Editing a nanobody against a thiamine-binding protein domain-containing protein

The target is a thiamine-binding protein domain-containing protein from Negativicutes.

Target sequence: MNTLIALCIAPCGTGDEYAADVAEIVDIIRRSGLKSRTNSMFTEIEGEWDEVMSVVKKATFHFAERGIRTEVIMKADIRPGHTNMMTRKVAAVEDILKK

Starting nanobody, numbered sequentially along the chain: QVQLQESGGGLVAAGGSLRLSCAASGNTEDIIVMGWYRQAPGKERELVASINSFDFTRYADSVKGRFTISRDNAKNTVYLAMASLKPEDTAVYYCAAADINNSPTYGYYSPEFPYWGQGTQVTVSS

Predicted structure:
């Protein structure tokens, strides 16, 4: 079933400058080929539930397998029978605001 | 720059099998998805199958259960095993690839692949 998530994966105890760590996670996500978009707070991923969760697992374990305590925040939005929600959700709001 | 070379096309009787290969060369480390398209005379190219670096596969409905896509990372090669071939499968088959520098916002389900092979003819006789 099609699943849209917002994902934040943070390694604990690596300091307050973690752009390189974020880039490593985003690289893993982008190499999956699933639809993704990174904003200032989250990386959004959309695809089949099992595929999305496989990407989340690999991204999470990227730090955890190196012995780093890792925190994950994830929000899922699942609208049965719908796809391309990453684009359509924003477009629907913008269309309303333009009216 | 990525170059793609297809092989394995030819003439085969209906109900037969073929295996296409696509070898990638150049900057292959940036490739995130590879796939196969086909174009029959007078028709538009259509996606047949794709596979990404997580081994997620996609198939056209017309080939599900008959075709299998796979990859060999050590050889930078993607294969299309075609079984139970029908005359309708007659087409030029093109290998296509996308790299990480393509718009990641839309993922590999986008129809726009920047890299293409020259194509290999598959002809299925009735």
């Amino acid at each position: 079933m099609n699943t849209l998530i917002a994902l934040c994966i943070a390694p604990c105890g690596t300091g307050d400058e973690y752009a390189a760590d974020v880039a490593e996670i985003v690289d893993i996500i982008r190499r999956s080929g699933l639809k993704s978009r990174t904003n200032s707070m989250f990386t959004e991923i959309e695809g089949e539930w099992d595929e999305v969760m496989s990407v989340v697992k690999k991204a999470t374990f990227h730090f955890a397998e190196r012995g780093i305590r890792t925190e994950v925040i994830m929000k899922a939005d699942i609208r049965p029978g719908h796809t391309n929600m990453m684009t359509r959700k924003v477009a629907a709001v913008e269309d309303i605001l333009k009216k | 720059q990525v170059q793609l070379q297809e092989s394995g096309g030819g003439l085969v009787a209906a109900g037969g099998s073929l295996r296409l290969s696509c070898a990638a060369s150049g900057n292959t480390e940036d490739i995130i998805v590879m796939g196969w398209y086909r174009q029959a005379p007078g028709k538009e190219r259509e996606l047949v199958a794709s596979i990404n670096s997580f081994d997620f596969t996609r198939y056209a409905d017309s080939v599900k259960g008959r075709f299998t896509i796979s990859r060999d990372n050590a050889k930078n090669t993607v294969y299309l095993a075609m079984a139970s071939l029908k005359p309708e499968d007659t087409a030029v088959y093109y290998c296509a690839a996308a790299d990480i520098n393509n718009s990641p916002t839309y993922g590999y389900y986008s129809p726009e692949f920047p890299y293409w092979g020259q194509g290999t003819q598959v002809t299925v006789s009735s």

All structures and changes in binding here are computed predictions, not measurements.

Step 1. Swap in S53->L/T105->A and the nanobody ends up a weaker predicted binder than the starting design. Binder S53, in CDR2, hydrogen-bonds to the backbone of target R31, while T105, in CDR3, has no lasting contact. The variant cannot be placed reliably on the target. Leucine has no hydroxyl to make that bond, which is a plausible cause, although the two edits are not tested separately. The starting design stays.

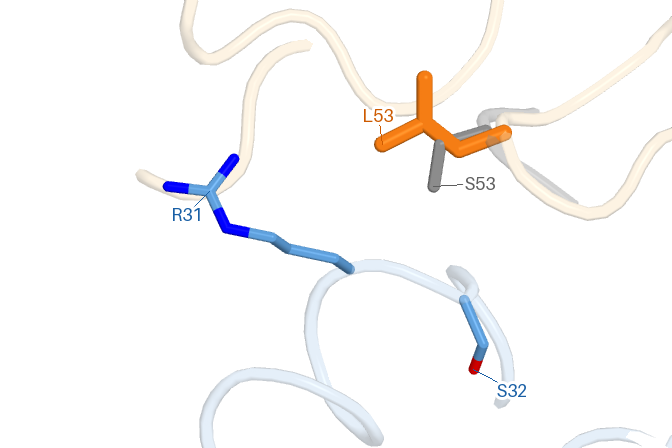
Binder S53->L near target R31 and S32, with the old side chain in gray, the new one in orange and target residues in blue. Dashes in these pictures mark polar contacts in a single prediction; the discussion ignores those that don't recur across predictions.

Step 2. According to the prediction, the E29->D variant binds the target about as well as the starting design. Binder E29, in CDR1, hydrogen-bonds to target R31 through its own backbone, and aspartate does the same. A main-chain bond can survive a shorter side chain, which probably explains why so little changes. E29 is kept.

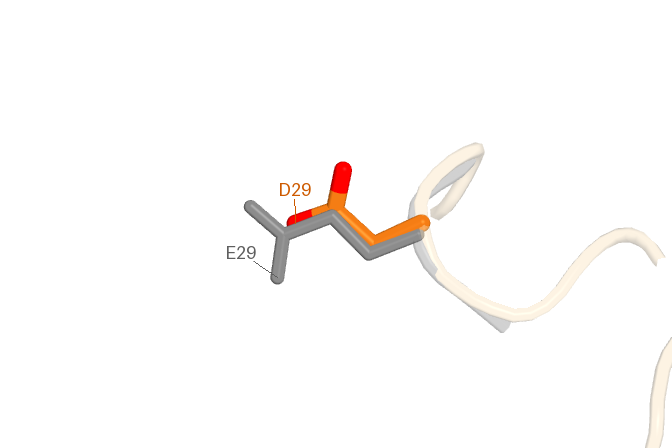
Binder E29->D, with no target residue close enough to be drawn.

Step 3. I32->Y is worth a look, because it is predicted to impair binding. Binder I32, in CDR1, rests against target R31, and with tyrosine there the complex has no dependable arrangement. Arginine has a hydrocarbon stem below its charged tip, a suitable partner for a compact aliphatic side chain. A large aromatic ring may simply not fit beside it. The edit is dropped.

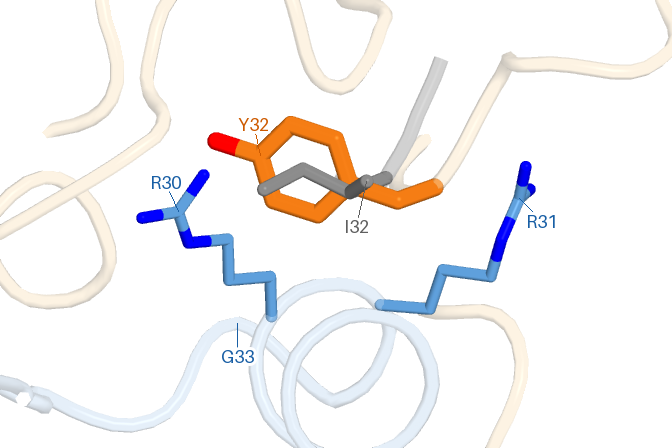
Binder I32->Y with target R30, R31 and G33.

Step 4. What is modeled in this case is Y109->W, and it appears to leave binding largely unaffected. Binder Y109, in CDR3, hydrogen-bonds to target E51, whereas tryptophan lacks the hydroxyl and makes no persistent contact. The bond therefore seems to be worth little, as is common for polar groups that can bond to water instead. The starting design remains the best design so far.

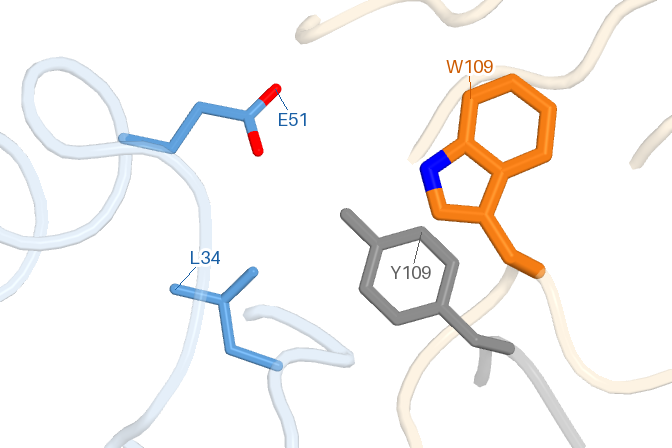
Binder Y109->W with target L34 and E51.

Step 5. Swap in F56->R and the nanobody is expected to bind more weakly. Binder F56, in CDR2, lies against target L34, E51, S54 and V55, but the arginine variant finds no convincing placement. Leucine and valine give this patch of the target a hydrophobic character, which probably suits a phenyl ring better than a charged group that is costly to bury. The nearby negative charge of target E51 does not appear to compensate. F56 stays.

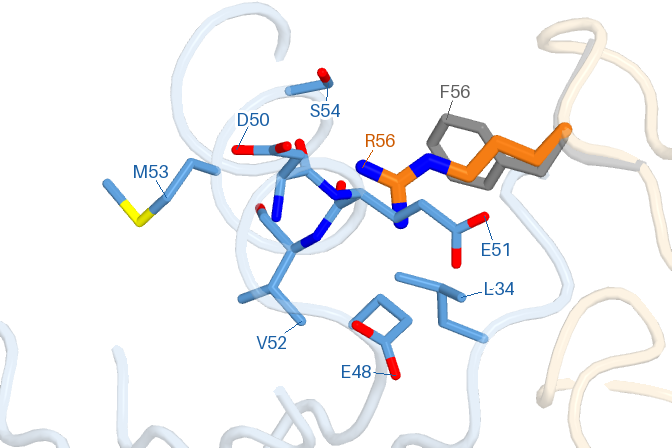
Binder F56->R, with the variant laid onto the earlier design's pose, among target residues including L34, E51 and S54.

Step 6. According to the prediction, the N52->Y/T105->H variant binds worse than the best design so far. Binder N52, in CDR2, sits against target S32 and hydrogen-bonds to its backbone, while binder T105 has no regular partner. The variant's position is too uncertain to show new contacts. Tyrosine may be too large for a site so close to the target's main chain, but the histidine could share the blame. Neither edit is kept.

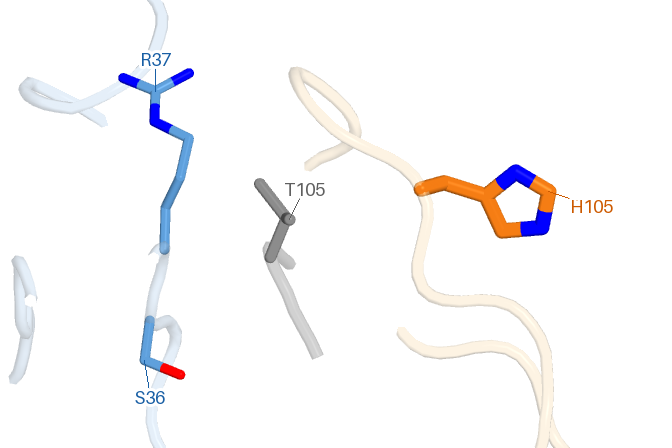
Binder T105->H near target S36 and R37, with the variant laid onto the earlier design's pose.

Step 7. N52->S deserves a look, because it improves predicted binding. Serine preserves the hydrogen bond to the backbone of target S32 while giving up asparagine's additional packing there. Nearby, binder F56 gains contact with target S32 and loses it with target S54. One reading is that a smaller polar side chain makes the same bond while letting CDR2 settle more comfortably, which also fits the setback with tyrosine. This variant becomes the best design so far.

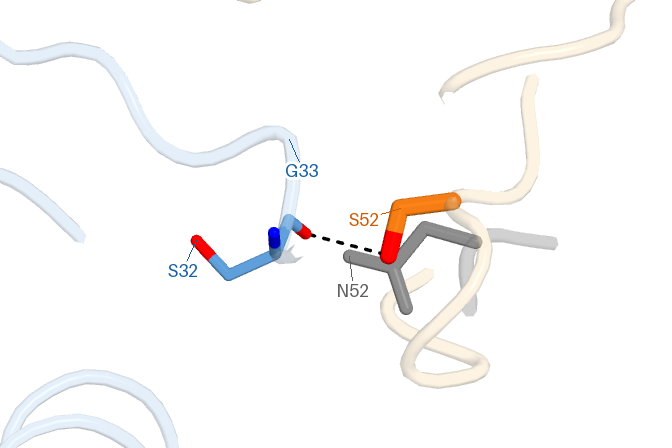
Binder N52->S with target S32 and G33.

Step 8. The edit modeled here is I32->E, and it appears to impair binding severely. Binder I32 leans on target R31, so a glutamate might seem to offer a salt bridge, yet the variant has no well-defined binding position. Together with the tyrosine result, this suggests that the site needs a compact nonpolar group. Another acid near binder E29 and D30 may also crowd like charges. The edit is discarded.

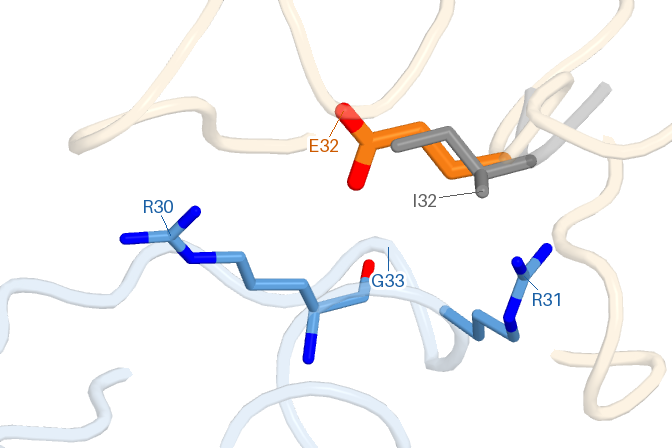
Binder I32->E with target R30, R31 and G33.

Step 9. Swap in P104->D/Y108->G and the nanobody is predicted to bind much like the best design so far. At binder position 104, in CDR3, neither proline nor aspartate holds a steady contact. Binder Y108, whose backbone bonded to target G33 in the starting design, by now only grazes target G33 and L34, and glycine likewise brushes target K35 and R37. Binder S103 gains contact with target R30, with no evident net benefit. The edits seem mostly to exchange marginal contacts, and neither is carried forward.

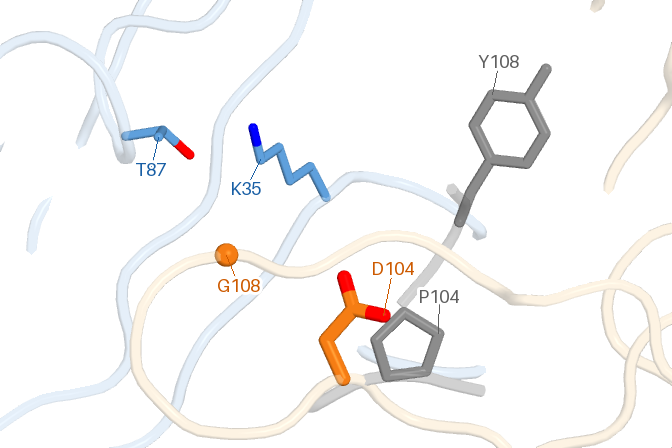
Binder P104->D/Y108->G with target K35 and T87, the old binder laid onto the new pose.

Step 10. According to the prediction, the Y108->L/Y109->S variant binds better than the best design so far. Where binder Y108 only skimmed the surface, L108 fits against target G33, and their backbones share a hydrogen bond. Glycine leaves the target's main chain accessible, and leucine may let CDR3 approach it more closely. Binder Y109 has already lost its steady bond to target E51, and S109 adds no contact. The visible change is thus at position 108, but either edit could contribute. Both are carried forward along with S52.

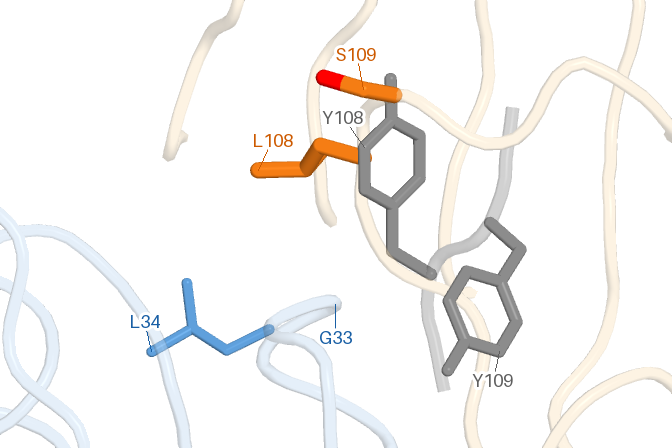
Binder Y108->L/Y109->S with target G33 and L34, the old binder laid onto the new pose.

Step 11. What is modeled in this case is E29->Q/F56->V, and it appears to weaken binding greatly. Before the edits, the backbone of binder E29 bonds to target R31, and binder F56 covers target S32, L34, E51 and V55. Afterward, no trustworthy arrangement emerges. Valine is hydrophobic but probably too short to span the patch that the ring covers. Glutamine could in principle keep the backbone bond, though the loss of charge may matter too. Both edits are dropped.

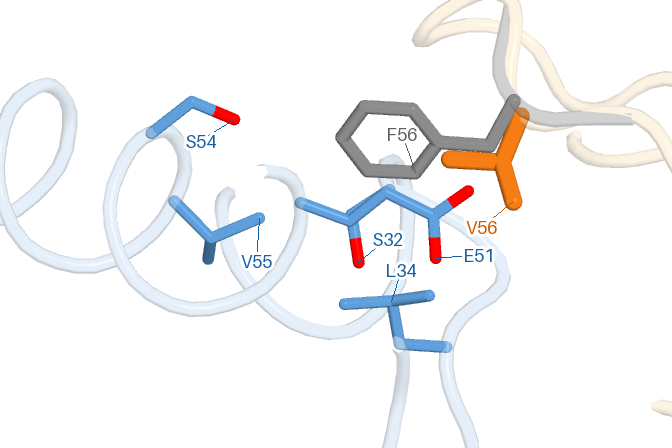
Binder F56->V with target S32, L34, E51, S54 and V55, the variant laid onto the earlier design's pose.

Step 12. D30->N is worth a look, because it hardly moves predicted binding. Binder D30, in CDR1, forms a salt bridge with target R31, and asparagine replaces it with a hydrogen bond. The two side chains are similar in size and both offer an oxygen to arginine, so a polar partner appears sufficient even without the charge. With no clear gain, D30 stays.

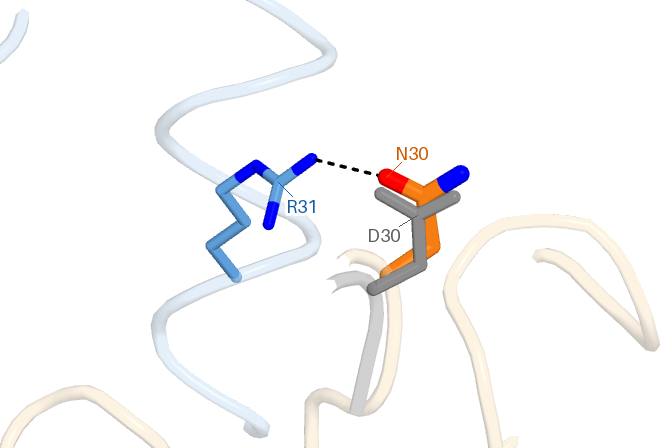
Binder D30->N with target R31.

Step 13. Swap in T28->I/I32->V and the nanobody ends up a stronger predicted binder. Both edits are in CDR1, where position 28 has no consistent target contact before or after. Binder I32 at this stage touches target R30 and R31, and the smaller valine touches only R31. Valine fits the apparent preference for a compact nonpolar residue that tyrosine and glutamate suggested. Still, the contacts do not explain the gain, and neither edit can be credited alone. The pair joins the best design so far.

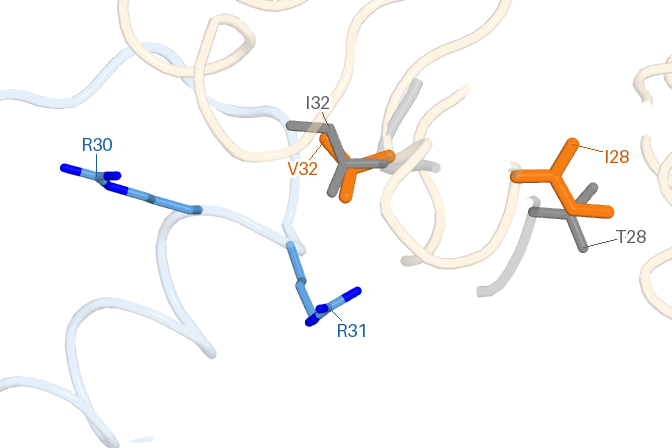
Binder T28->I/I32->V with target R30 and R31.

Step 14. According to the prediction, D30->N, now made on the updated design, binds about the same as the best design so far. The salt bridge to target R31 again becomes a hydrogen bond. Binder L108 also regains a contact with target G33 that is no longer steady in the updated design. Seeing the same outcome in two backgrounds supports the idea that the charge at binder position 30 is dispensable. D30 is again retained.

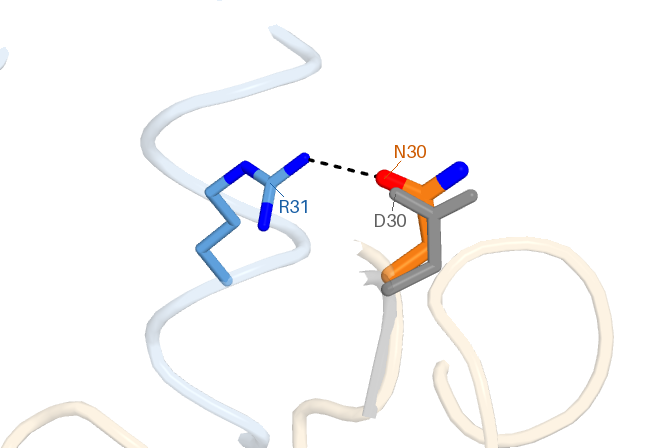
Binder D30->N beside target R31.

Step 15. S103->V merits attention, because it sharply reduces predicted binding. In the best design so far, binder S103, in CDR3, hydrogen-bonds to the backbone of target R30. Valine has no hydroxyl and instead lies against target G33. The new nonpolar contact seems a poor substitute for the bond, and the branched side chain may also disturb the loop. S103 stays.

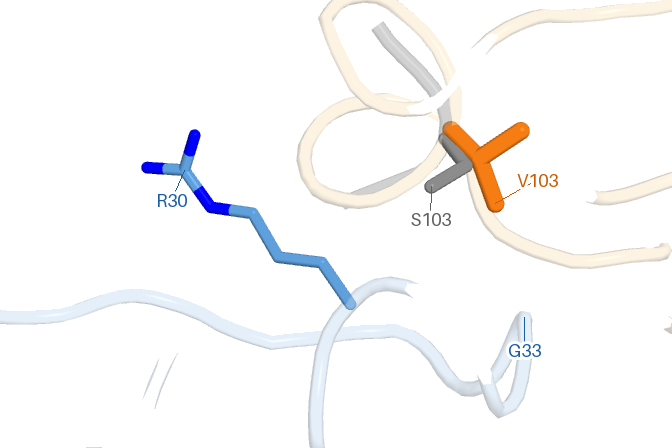
Binder S103->V with target R30 and G33.

Step 16. The pair modeled here is F54->M/S103->N, and it appears to impair binding. Binder F54, in CDR2, contacts target R31, S32, V55 and K58, and methionine keeps all of these except R31. At binder position 103, asparagine loses the bond to the backbone of target R30 and finds no stable replacement. A flexible chain may cover the patch less well than a flat ring, and asparagine, though polar, may lack serine's geometry. Either loss could account for the outcome, and neither edit is kept.

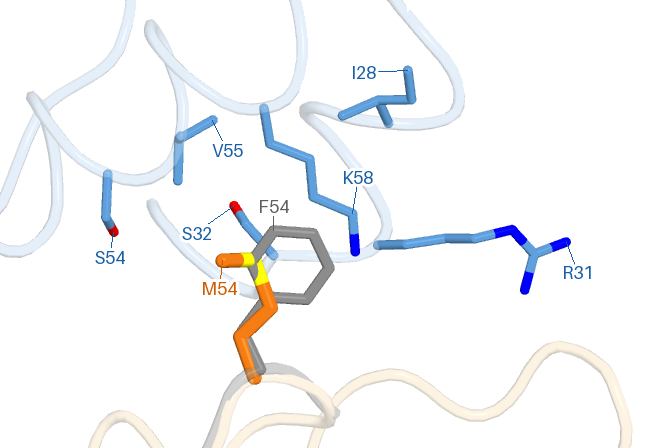
Binder F54->M among target residues including R31, S32, V55 and K58.

Step 17. Swap in G107->P and the nanobody ends up a far weaker binder in the prediction. Binder G107, in CDR3, makes only glancing contact with target G33, L34 and K35, and proline makes none that lasts. The larger change is along the loop, where binder P104, which by now rests on target R30 and shares a backbone hydrogen bond with target S36, loses both interactions. Glycine allows backbone angles that proline forbids, so the edit probably reshapes the loop and pulls P104 away. G107 is retained.

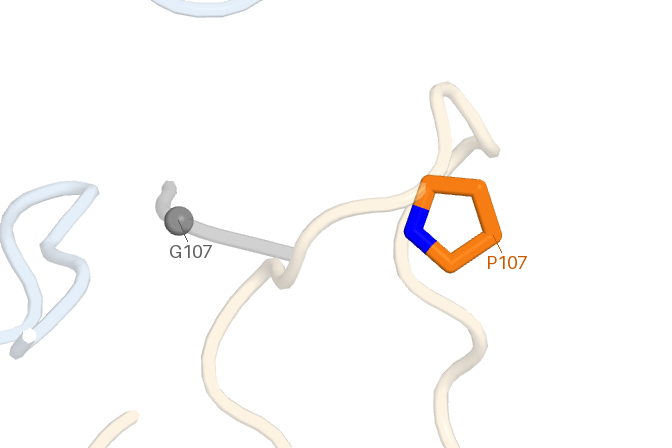
Binder G107->P, with the old binder laid onto the new pose and no target residue close enough to be drawn.

Step 18. According to the prediction, the T105->L variant binds worse than the best design so far. Binder T105, in CDR3, only brushes target K35, whereas leucine settles against target R30. The contacts do not explain the loss, but they do show that a new contact need not bring a better outcome. The edit is dropped.

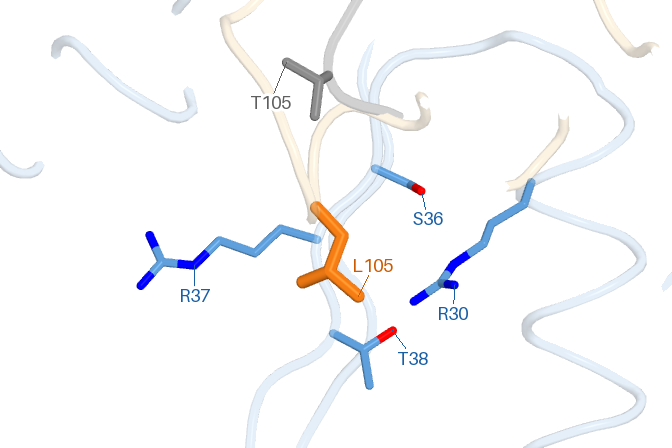
Binder T105->L with target R30, S36, R37 and T38, the old binder laid onto the new pose.

The best design overall is the one from step 13, carrying T28->I/I32->V/N52->S/Y108->L/Y109->S. It is predicted to bind far better than the starting design, with moderate confidence in the modeled interface.

Final sequence: QVQLQESGGGLVAAGGSLRLSCAASGNIEDIVVMGWYRQAPGKERELVASISSFDFTRYADSVKGRFTISRDNAKNTVYLAMASLKPEDTAVYYCAAADINNSPTYGLSSPEFPYWGQGTQVTVSS

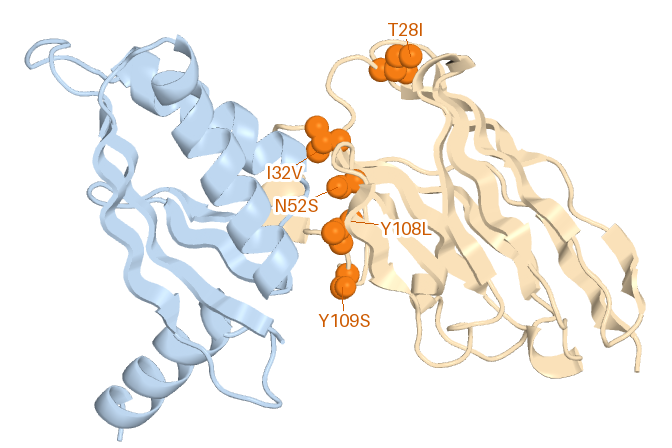
The whole final complex, with the target in pale blue, the binder in pale orange and the side chains that differ from the start as orange spheres.

The predictions favor a binder that grips the target from R30 to S36, where a helix runs through a loop into a strand, with many of its hydrogen bonds going to the backbone. Small hydroxyl side chains suit this job: binder S52, S53 and S103 bond to the main chain of target S32, R31 and R30, respectively. Designs with larger residues at these positions fare worse, although only N52->S and S103->V are tested alone.

Around target R31, the predictions favor a polar partner at binder position 30, either aspartate or asparagine, and a compact aliphatic residue at position 32, where tyrosine and especially glutamate are best avoided. Binder position 29 contributes through its backbone and accepts either acid. Over the patch around target V55, phenylalanines at binder positions 54 and 56 are preferred to the substitutes tried, with the evidence against methionine and valine coming from paired edits. Binder V33 and I100 add packing and binder R58 forms a salt bridge with target E51, but these positions are untested.

In CDR3, the predictions favor keeping G107 flexible, probably so that binder P104 can reach target R30 and S36, and they prefer the L108/S109 pair to the original tyrosines, even though neither holds a steady contact in the final complex. They argue against proline at binder position 107, leucine at 105, charge at the nonpolar positions 32 and 56, and trading a serine's bond to the target backbone for hydrophobic bulk.